Designing a minibinder against translation initiation factor IF-1

A protein surface made of strands and loops presents an awkward mixture of hydrophobic side chains, acidic groups and exposed backbone. A binder has to cover the hydrophobic parts while leaving the polar groups in reach of water or a new partner. Here that surface belongs to translation initiation factor IF-1 from Actinomycetota, and the binder is a helical protein of 85 residues. All structures and binding changes are computed, with nothing measured in the lab.

Target sequence: MSNDDYIKASGTVLQVMGNATFKVEVEGGLEVMAKAAGRMRRGRKIRILPGDKVEVEVSTYDPTKGRIVWRYR

Starting binder: SERARRAIKGARLDARILRKRGVKGAHIIDRQLRHVRRLHRRGRKLSRRKLRKYRRQLKRIERRAPPNERRVVRVFVRNLEVLSQ

The two are predicted to dock like this:
């Protein structure tokens, strides 16, 4: 088992915070502040909006932090 | 039920975080999770008596946990409450 610094979880965007940062509620109610990954921004200006379903990697160092790695359609 | 499914997924995330952070009593949380997952697979709910017992154990864990981890313990409790209704 890879024991990395992140745990993947699904969530819903609650709020856009600016600077590619979003408040996300992951399944089960944990709230994290997540930055959009560079892949999410490459080659277009895809907006992430409140209500969007996303996959986040939650930091085990600081479980209030994460990054968005995928947006579901 | 969808609410129960989300609560199980949330509880699993919470337990993984607490284990990785080395919170004292994480083994108790893992045992509680295994029990409620077993109940969920069988279509059963956590009894009120067991919920009270688990909440007492979790309160002791929360009180001794570092501040950042206390929030995760509280979220785990809420997920168990959903599973007991």
């Amino acid at each position: 088992m890879s024991n990395d610094d992140y745990i993947k979880a699904s969530g819903t965007v609650l709020q856009v915070m600016g600077n590619a940062t979003f408040k996300v509620e992951v399944e089960g109610g944990l709230e994290v502040m997540a930055k959009a990954a560079g892949r999410m921004r490459r080659g277009r200006k895809i907006r992430i909006l409140p209500g969007d379903k996303v996959e986040v990697e939650v930091s085990t160092y600081d479980p209030t932090k994460g990054r968005i790695v995928w947006r579901y359609r | 039920s969808e609410r129960a499914r989300r609560a199980i997924k949330g509880a699993r995330l919470d337990a993984r975080i607490l284990r990785k952070r080395g919170v004292k009593g994480a083994h108790i949380i893992d045992r509680q999770l295994r029990h409620v997952r077993r109940l969920h697979r069988r279509g059963r709910k956590l009894s009120r008596r067991k919920l009270r017992k688990y909440r007492r154990q979790l309160k002791r864990i929360e009180r001794r946990a570092p501040p950042n981890e206390r929030r995760v313990v509280r979220v785990f409790v809420r997920n168990l409450e959903v599973l007991s209704q």

At the start, binder helix 1 lays L13, R16 and I17 across target I7, V26 and P63, while its R5 and K9 form salt bridges with target E27. Helix 4 brings V72, V75 and N79 against target P63, L30 and G28, respectively. Each design mutates the current lead, the best binder so far, and is compared with it.

Problem: Is L13->F expected to be affinity-enhancing or affinity-reducing?

Solution: It is expected to be reducing, and L13 stays. The binder's leucine rests against target I7 and V26, whereas the phenylalanine variant cannot be placed reliably. A rigid ring may fit this hydrophobic patch poorly.

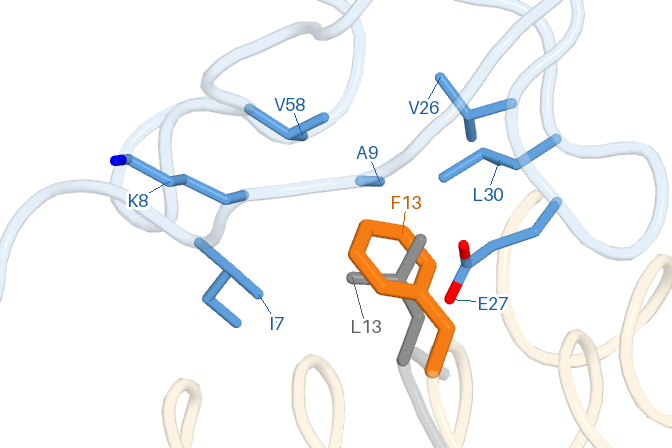
L13->F, with the old side chain in gray, the new one in orange, and target residues including I7, A9 and V26 in blue. Each close-up shows one of several predicted models, with close polar atoms joined by dashes; a bond that most other predictions lack is treated as absent in the text.

Problem: What is the expected binding outcome of G10->Q?

Solution: Binding is predicted to be greatly diminished, so glycine stays. Binder G10, in helix 1, only grazes target E27 and G28, and glutamine leaves the binding arrangement uncertain. Having no side chain may let the helix sit close to this loop.

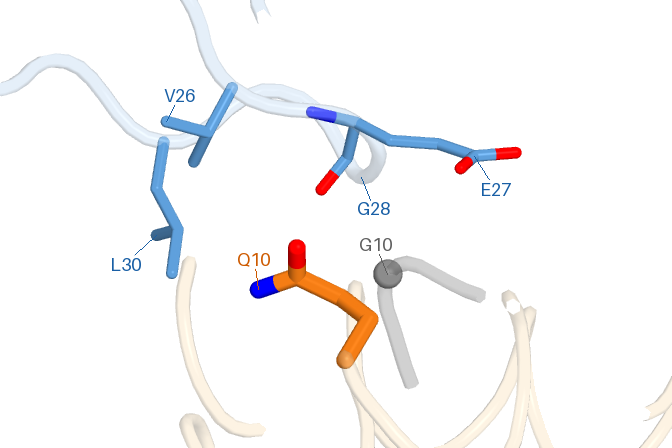
G10->Q beside target E27 and G28.

Problem: Assess whether D14->Y damages predicted binding to the target.

Solution: It doesn't; predicted binding improves, and this becomes the current lead. The aspartate in helix 1 has no lasting contact. Tyrosine lies against target G28 and L30 and hydrogen-bonds to the backbone of E27, G29 and L30. It probably helps by covering surface that the short, charged aspartate leaves unused.

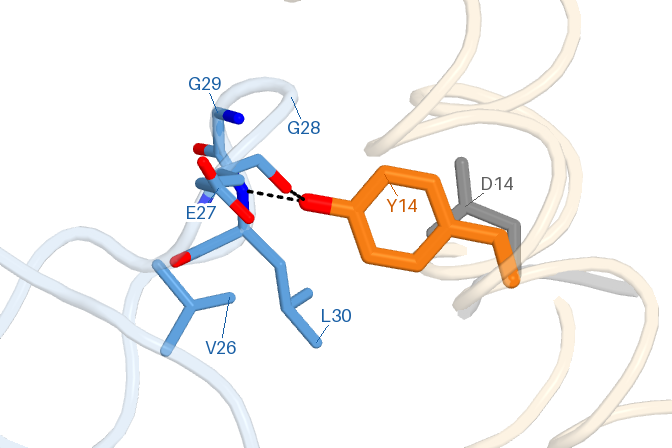
D14->Y beside target V26 through L30.

Problem: Weaker or stronger in the prediction: the binder with R6->Y + K20->R + E69->M?

Solution: It is predicted to be much stronger, and all three mutations carry forward. Where binder R6 only brushes target G28, tyrosine covers E27 and G28 and hydrogen-bonds to E25 and the V26 backbone. Binder R20 keeps lysine's contacts with target I7 and T60. In helix 4, M69 reaches target P63, while the glutamate had no steady partner. The gain belongs to the combination.

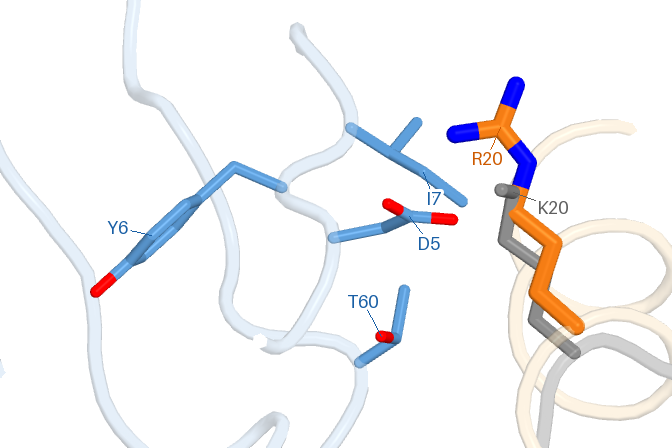
K20->R near target D5, I7 and T60.

Problem: True or false: the G10->Y + V75->T variant would outperform the current lead in predicted binding.

Solution: False, it is predicted to underperform and is set aside. Binder Y10 meets target E27 and G28, but binder Y6 loses its hydrogen bonds and its contact with E27, suggesting that the rings compete for the loop. Binder T75 keeps valine's contact with target L30 and adds G29. Either mutation could contribute to the loss.

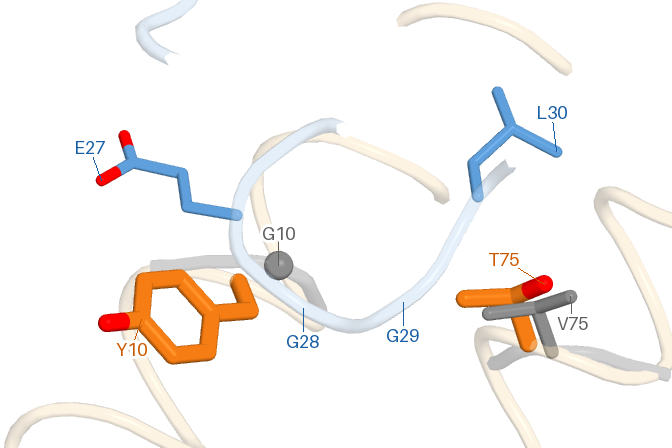
G10->Y + V75->T around target E27 through L30.

Problem: Is G10->K + R20->L + R21->S expected to enhance or reduce affinity?

Solution: It is expected to reduce affinity sharply, and none of it is kept. In the current lead, binder R20 touches target I7 and T60, and binder R21 touches target Y61. The variant gives no trustworthy complex. Crowding at binder position 10 is plausible, but the loss of the arginines may matter too.

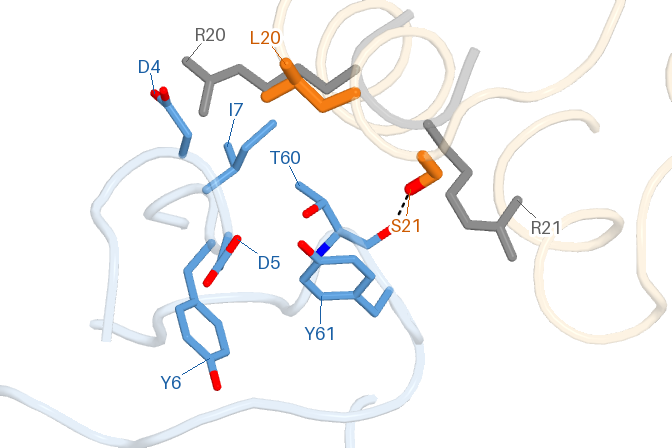
R20->L + R21->S near target I7, T60 and Y61.

Problem: What is the expected binding outcome of Y14->F?

Solution: Binding is expected to be about unchanged, and Y14 stays. Removing the hydroxyl removes the hydrogen bonds to the target backbone, but the ring still covers target G28 and L30. This suggests that the ring supplies most of the benefit.

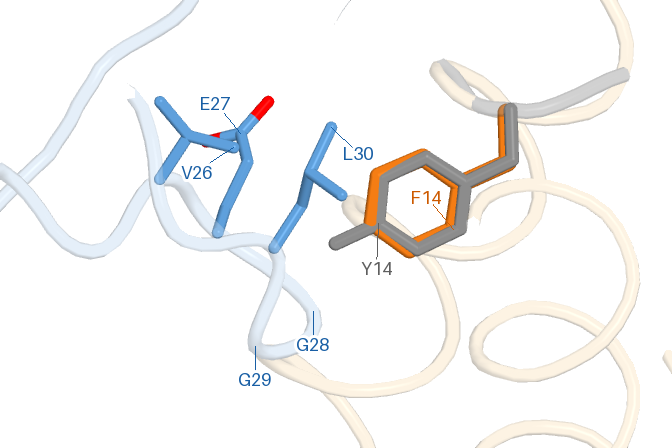
Y14->F beside target G28, G29 and L30.

Problem: Assess whether V75->W damages modelled binding.

Solution: It does; modelled binding suffers, and valine is retained. Tryptophan keeps the contact with target L30 and adds packing and a backbone hydrogen bond at G28, but binder N79 loses those same interactions with G28. The large ring appears to displace a useful neighbour.

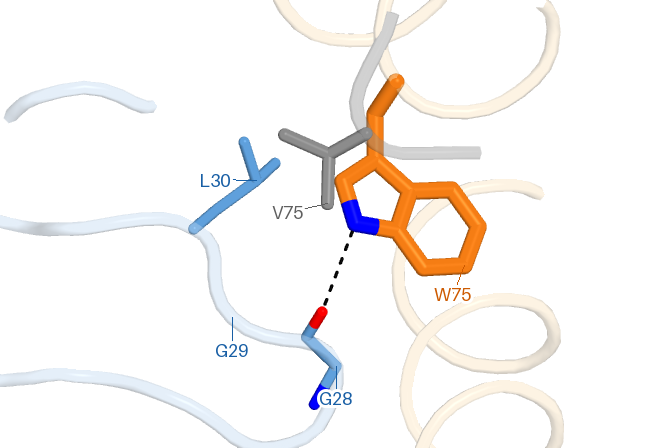
V75->W beside target G28, G29 and L30.

Problem: Weaker or stronger in the prediction: the binder with K9->R?

Solution: Neither, by prediction, so K9 remains. Both side chains reach from helix 1 to lie against target E27 and form a salt bridge with it. Either positive group seems to serve.

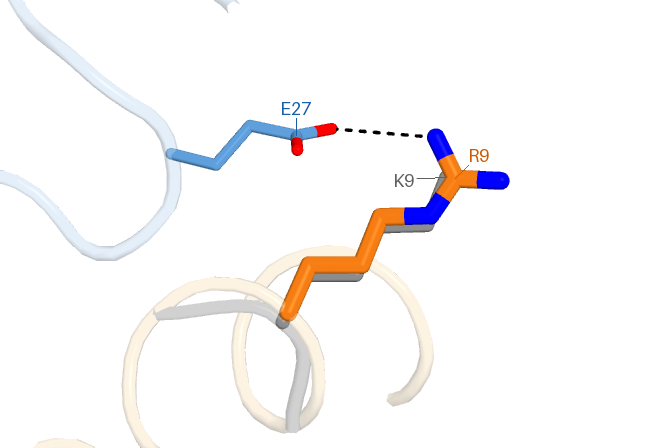
K9->R beside target E27.

Problem: True or false: the G10->L variant is expected to bind better than the current lead.

Solution: False, it is expected to bind far worse and is dropped. With leucine replacing the glycine next to target E27 and G28, no dependable binding arrangement emerges. Polar and hydrophobic replacements both fare badly, which points to a shortage of space.

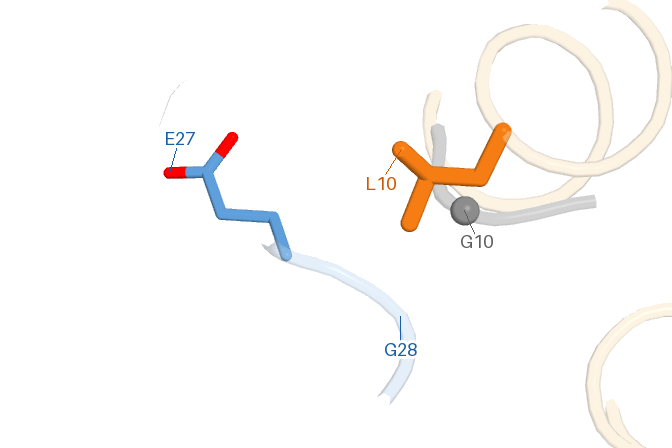
G10->L beside target E27 and G28.

Problem: Is L13->M expected to be affinity-enhancing or affinity-reducing?

Solution: It is expected to be reducing, so leucine stays. Both residues touch target I7, A9 and V26, so their partners do not explain the difference. Elsewhere, binder Y14 loses its hydrogen bond to target G28, and binder R20 leaves target T60. Leucine's branched shape may seat the helix better.

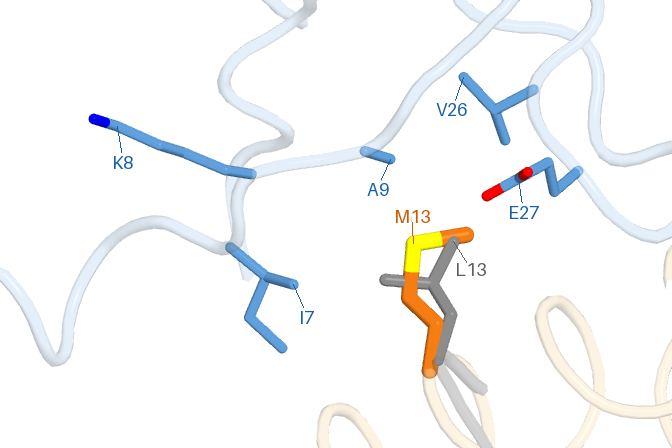
L13->M near target I7, A9 and V26.

Problem: What is the expected binding outcome of I17->L?

Solution: Predicted binding is essentially unchanged, and I17 remains. Leucine keeps the contact with target I7 and trades P63 for V58 and T60. This spot apparently accepts either hydrophobic shape.

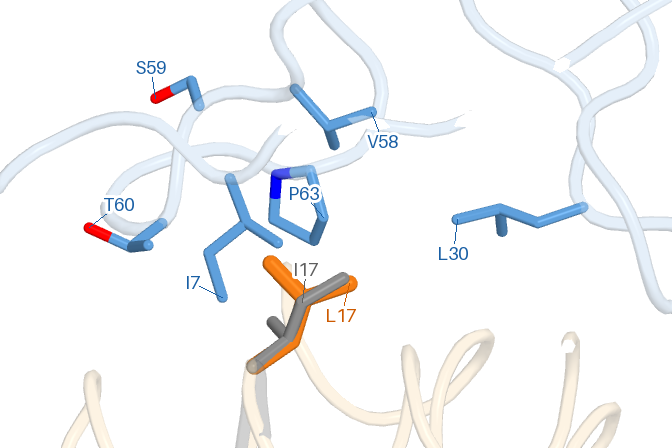
I17->L among target I7, V58, T60 and P63.

Problem: Assess whether Y6->L in the binder damages predicted binding.

Solution: It does; predicted binding suffers, and tyrosine is kept. Leucine finds no steady partner, giving up the hydrogen bonds to target E25 and V26 and the packing against E27 and G28. Tyrosine's reach, flat ring and hydroxyl probably suit this polar loop, though their shares are not separated.

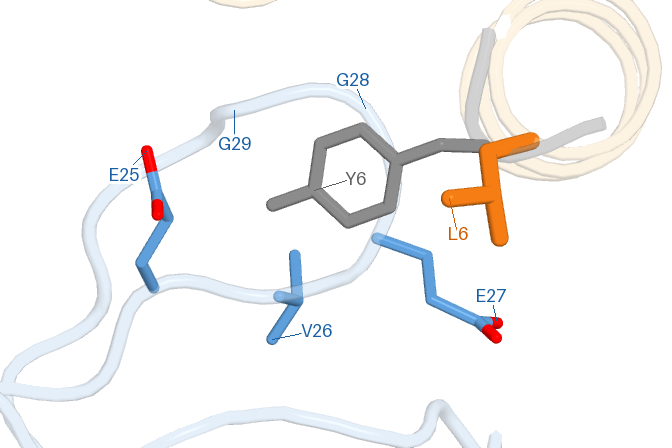
Y6->L beside target E25 through G29.

Problem: Weaker or stronger in the prediction: the binder with A4->E + L13->F + R21->Q?

Solution: It is predicted to be much weaker and is discarded. Binder position 4 has no lasting contact before or after. Binder F13 adds target V58 to leucine's partners, while position 21 moves from target Y61 to a hydrogen bond with T60, which binder R20 no longer touches. Phenylalanine is a likely contributor, since it also fares worse alone.

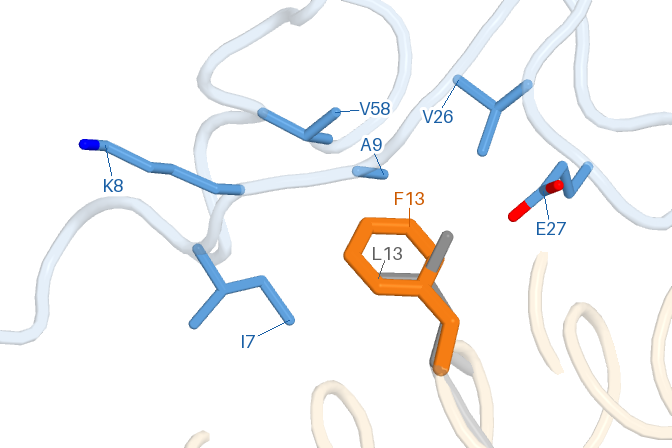
L13->F among target I7, A9, V26 and V58.

Problem: True or false: the M69->I + V75->M variant would outperform the current lead in predicted binding.

Solution: True, it is predicted to outperform it and becomes the current lead. Binder I69 keeps the contact with target P63, and binder M75 spans target G29 as well as L30, although binder L13 loses target I7. Flexible methionine may follow the loop without displacing binder N79, but neither mutation is tested alone.

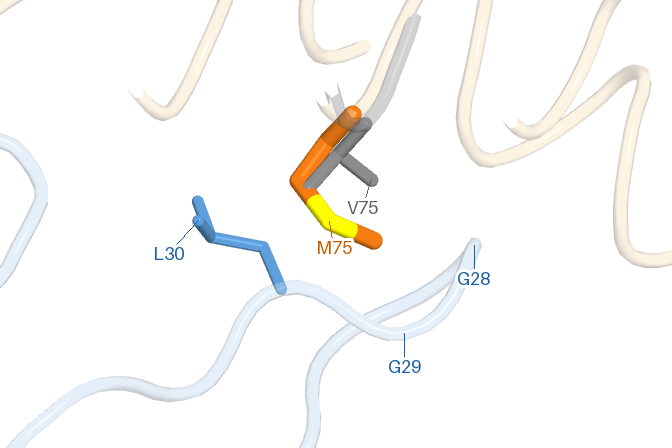
V75->M beside target G28, G29 and L30.

Problem: Is Y14->I expected to enhance or reduce affinity?

Solution: It is expected to reduce it, and Y14 stays. Isoleucine keeps none of tyrosine's contacts with target E27 through L30. Binder R71 and N79 also stop packing against target L30 and G28, respectively. Hydrophobicity alone seems insufficient without a ring's reach and flat face.

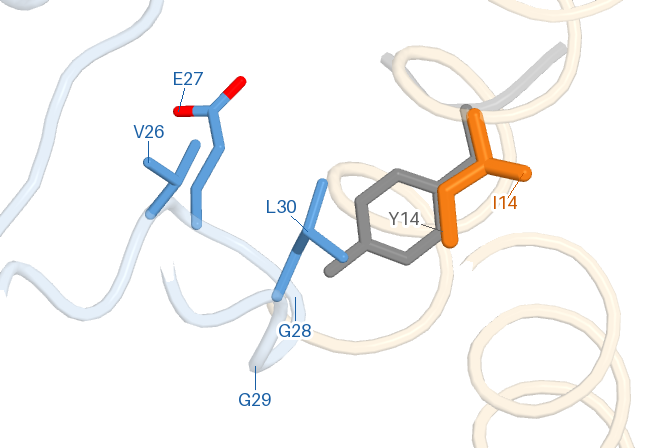
Y14->I beside target V26 through L30.

Problem: What is the expected binding outcome of R16->L?

Solution: Binding is expected to stay about the same, and R16 remains. Both side chains lean on target I7, suggesting that arginine contributes here through its hydrocarbon stem more than its charge.

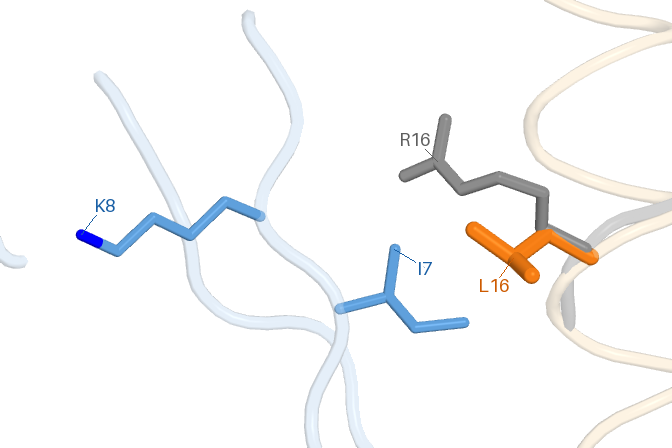
R16->L near target I7 and K8.

Problem: Assess whether R21->H damages modelled binding.

Solution: It doesn't; modelled binding is stable, and the current lead stands. Arginine touches target Y61 and hydrogen-bonds to its backbone, whereas histidine bonds to the T60 backbone. Binder N68 and R71 gain contacts along target D62 through T64, so the changes may balance out.

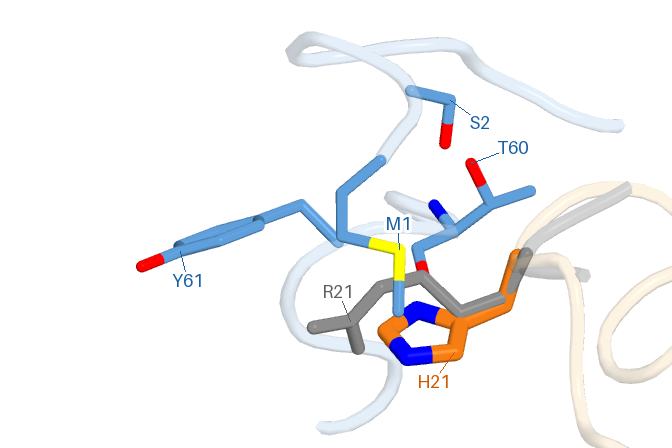
R21->H near target T60 and Y61.

Problem: Weaker or stronger in the prediction: the binder with Y14->R + N79->R?

Solution: It is predicted to be much weaker and is not kept. Both arginines hydrogen-bond to the backbone of target G28, but neither packs against it, and binder position 14 also loses target E27, G29 and L30. Losing the ring probably matters, although the mutations' effects cannot be separated.

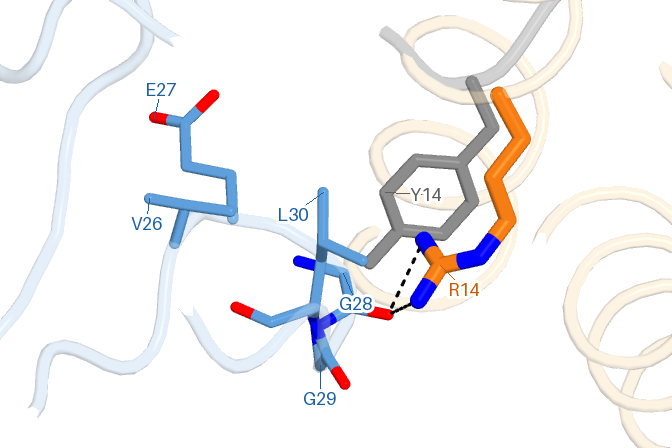
Y14->R beside target V26 through L30.

The best design overall carries R6->Y + D14->Y + K20->R + E69->I + V75->M. It is predicted to bind far better than the starting binder, and its interface is modelled with confidence.

Final binder: SERARYAIKGARLYARILRRRGVKGAHIIDRQLRHVRRLHRRGRKLSRRKLRKYRRQLKRIERRAPPNIRRVVRMFVRNLEVLSQ

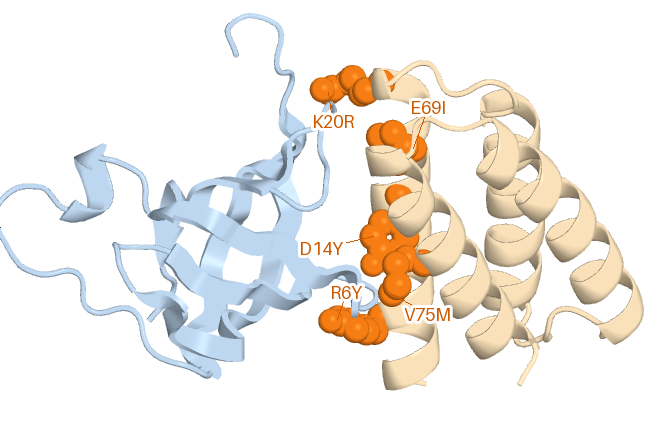
The final complex, with the target in pale blue, the binder in pale orange, and side chains that differ from the start as orange spheres.

The predictions favor a binder that fits closely around target E25 through L30. That means tyrosine at binder position 6, tyrosine or phenylalanine at 14, and glycine between them at 10. Lysine or arginine at binder position 9 suits target E27. From helix 4, they favor methionine at 75 over target G29 and L30, together with isoleucine at 69 on target P63, with room left for binder N79 to reach target G28.

On the target's hydrophobic strands, the predictions favor leucine at binder position 13 and accept isoleucine or leucine at 17. Binder R20 pairs with target D5 in the final model, and binder positions 16 and 21 tolerate the replacements tried. The changes to avoid in the binder are adding a side chain at 10, removing the ring at 6 or 14, placing phenylalanine or methionine at 13, and placing tryptophan at 75.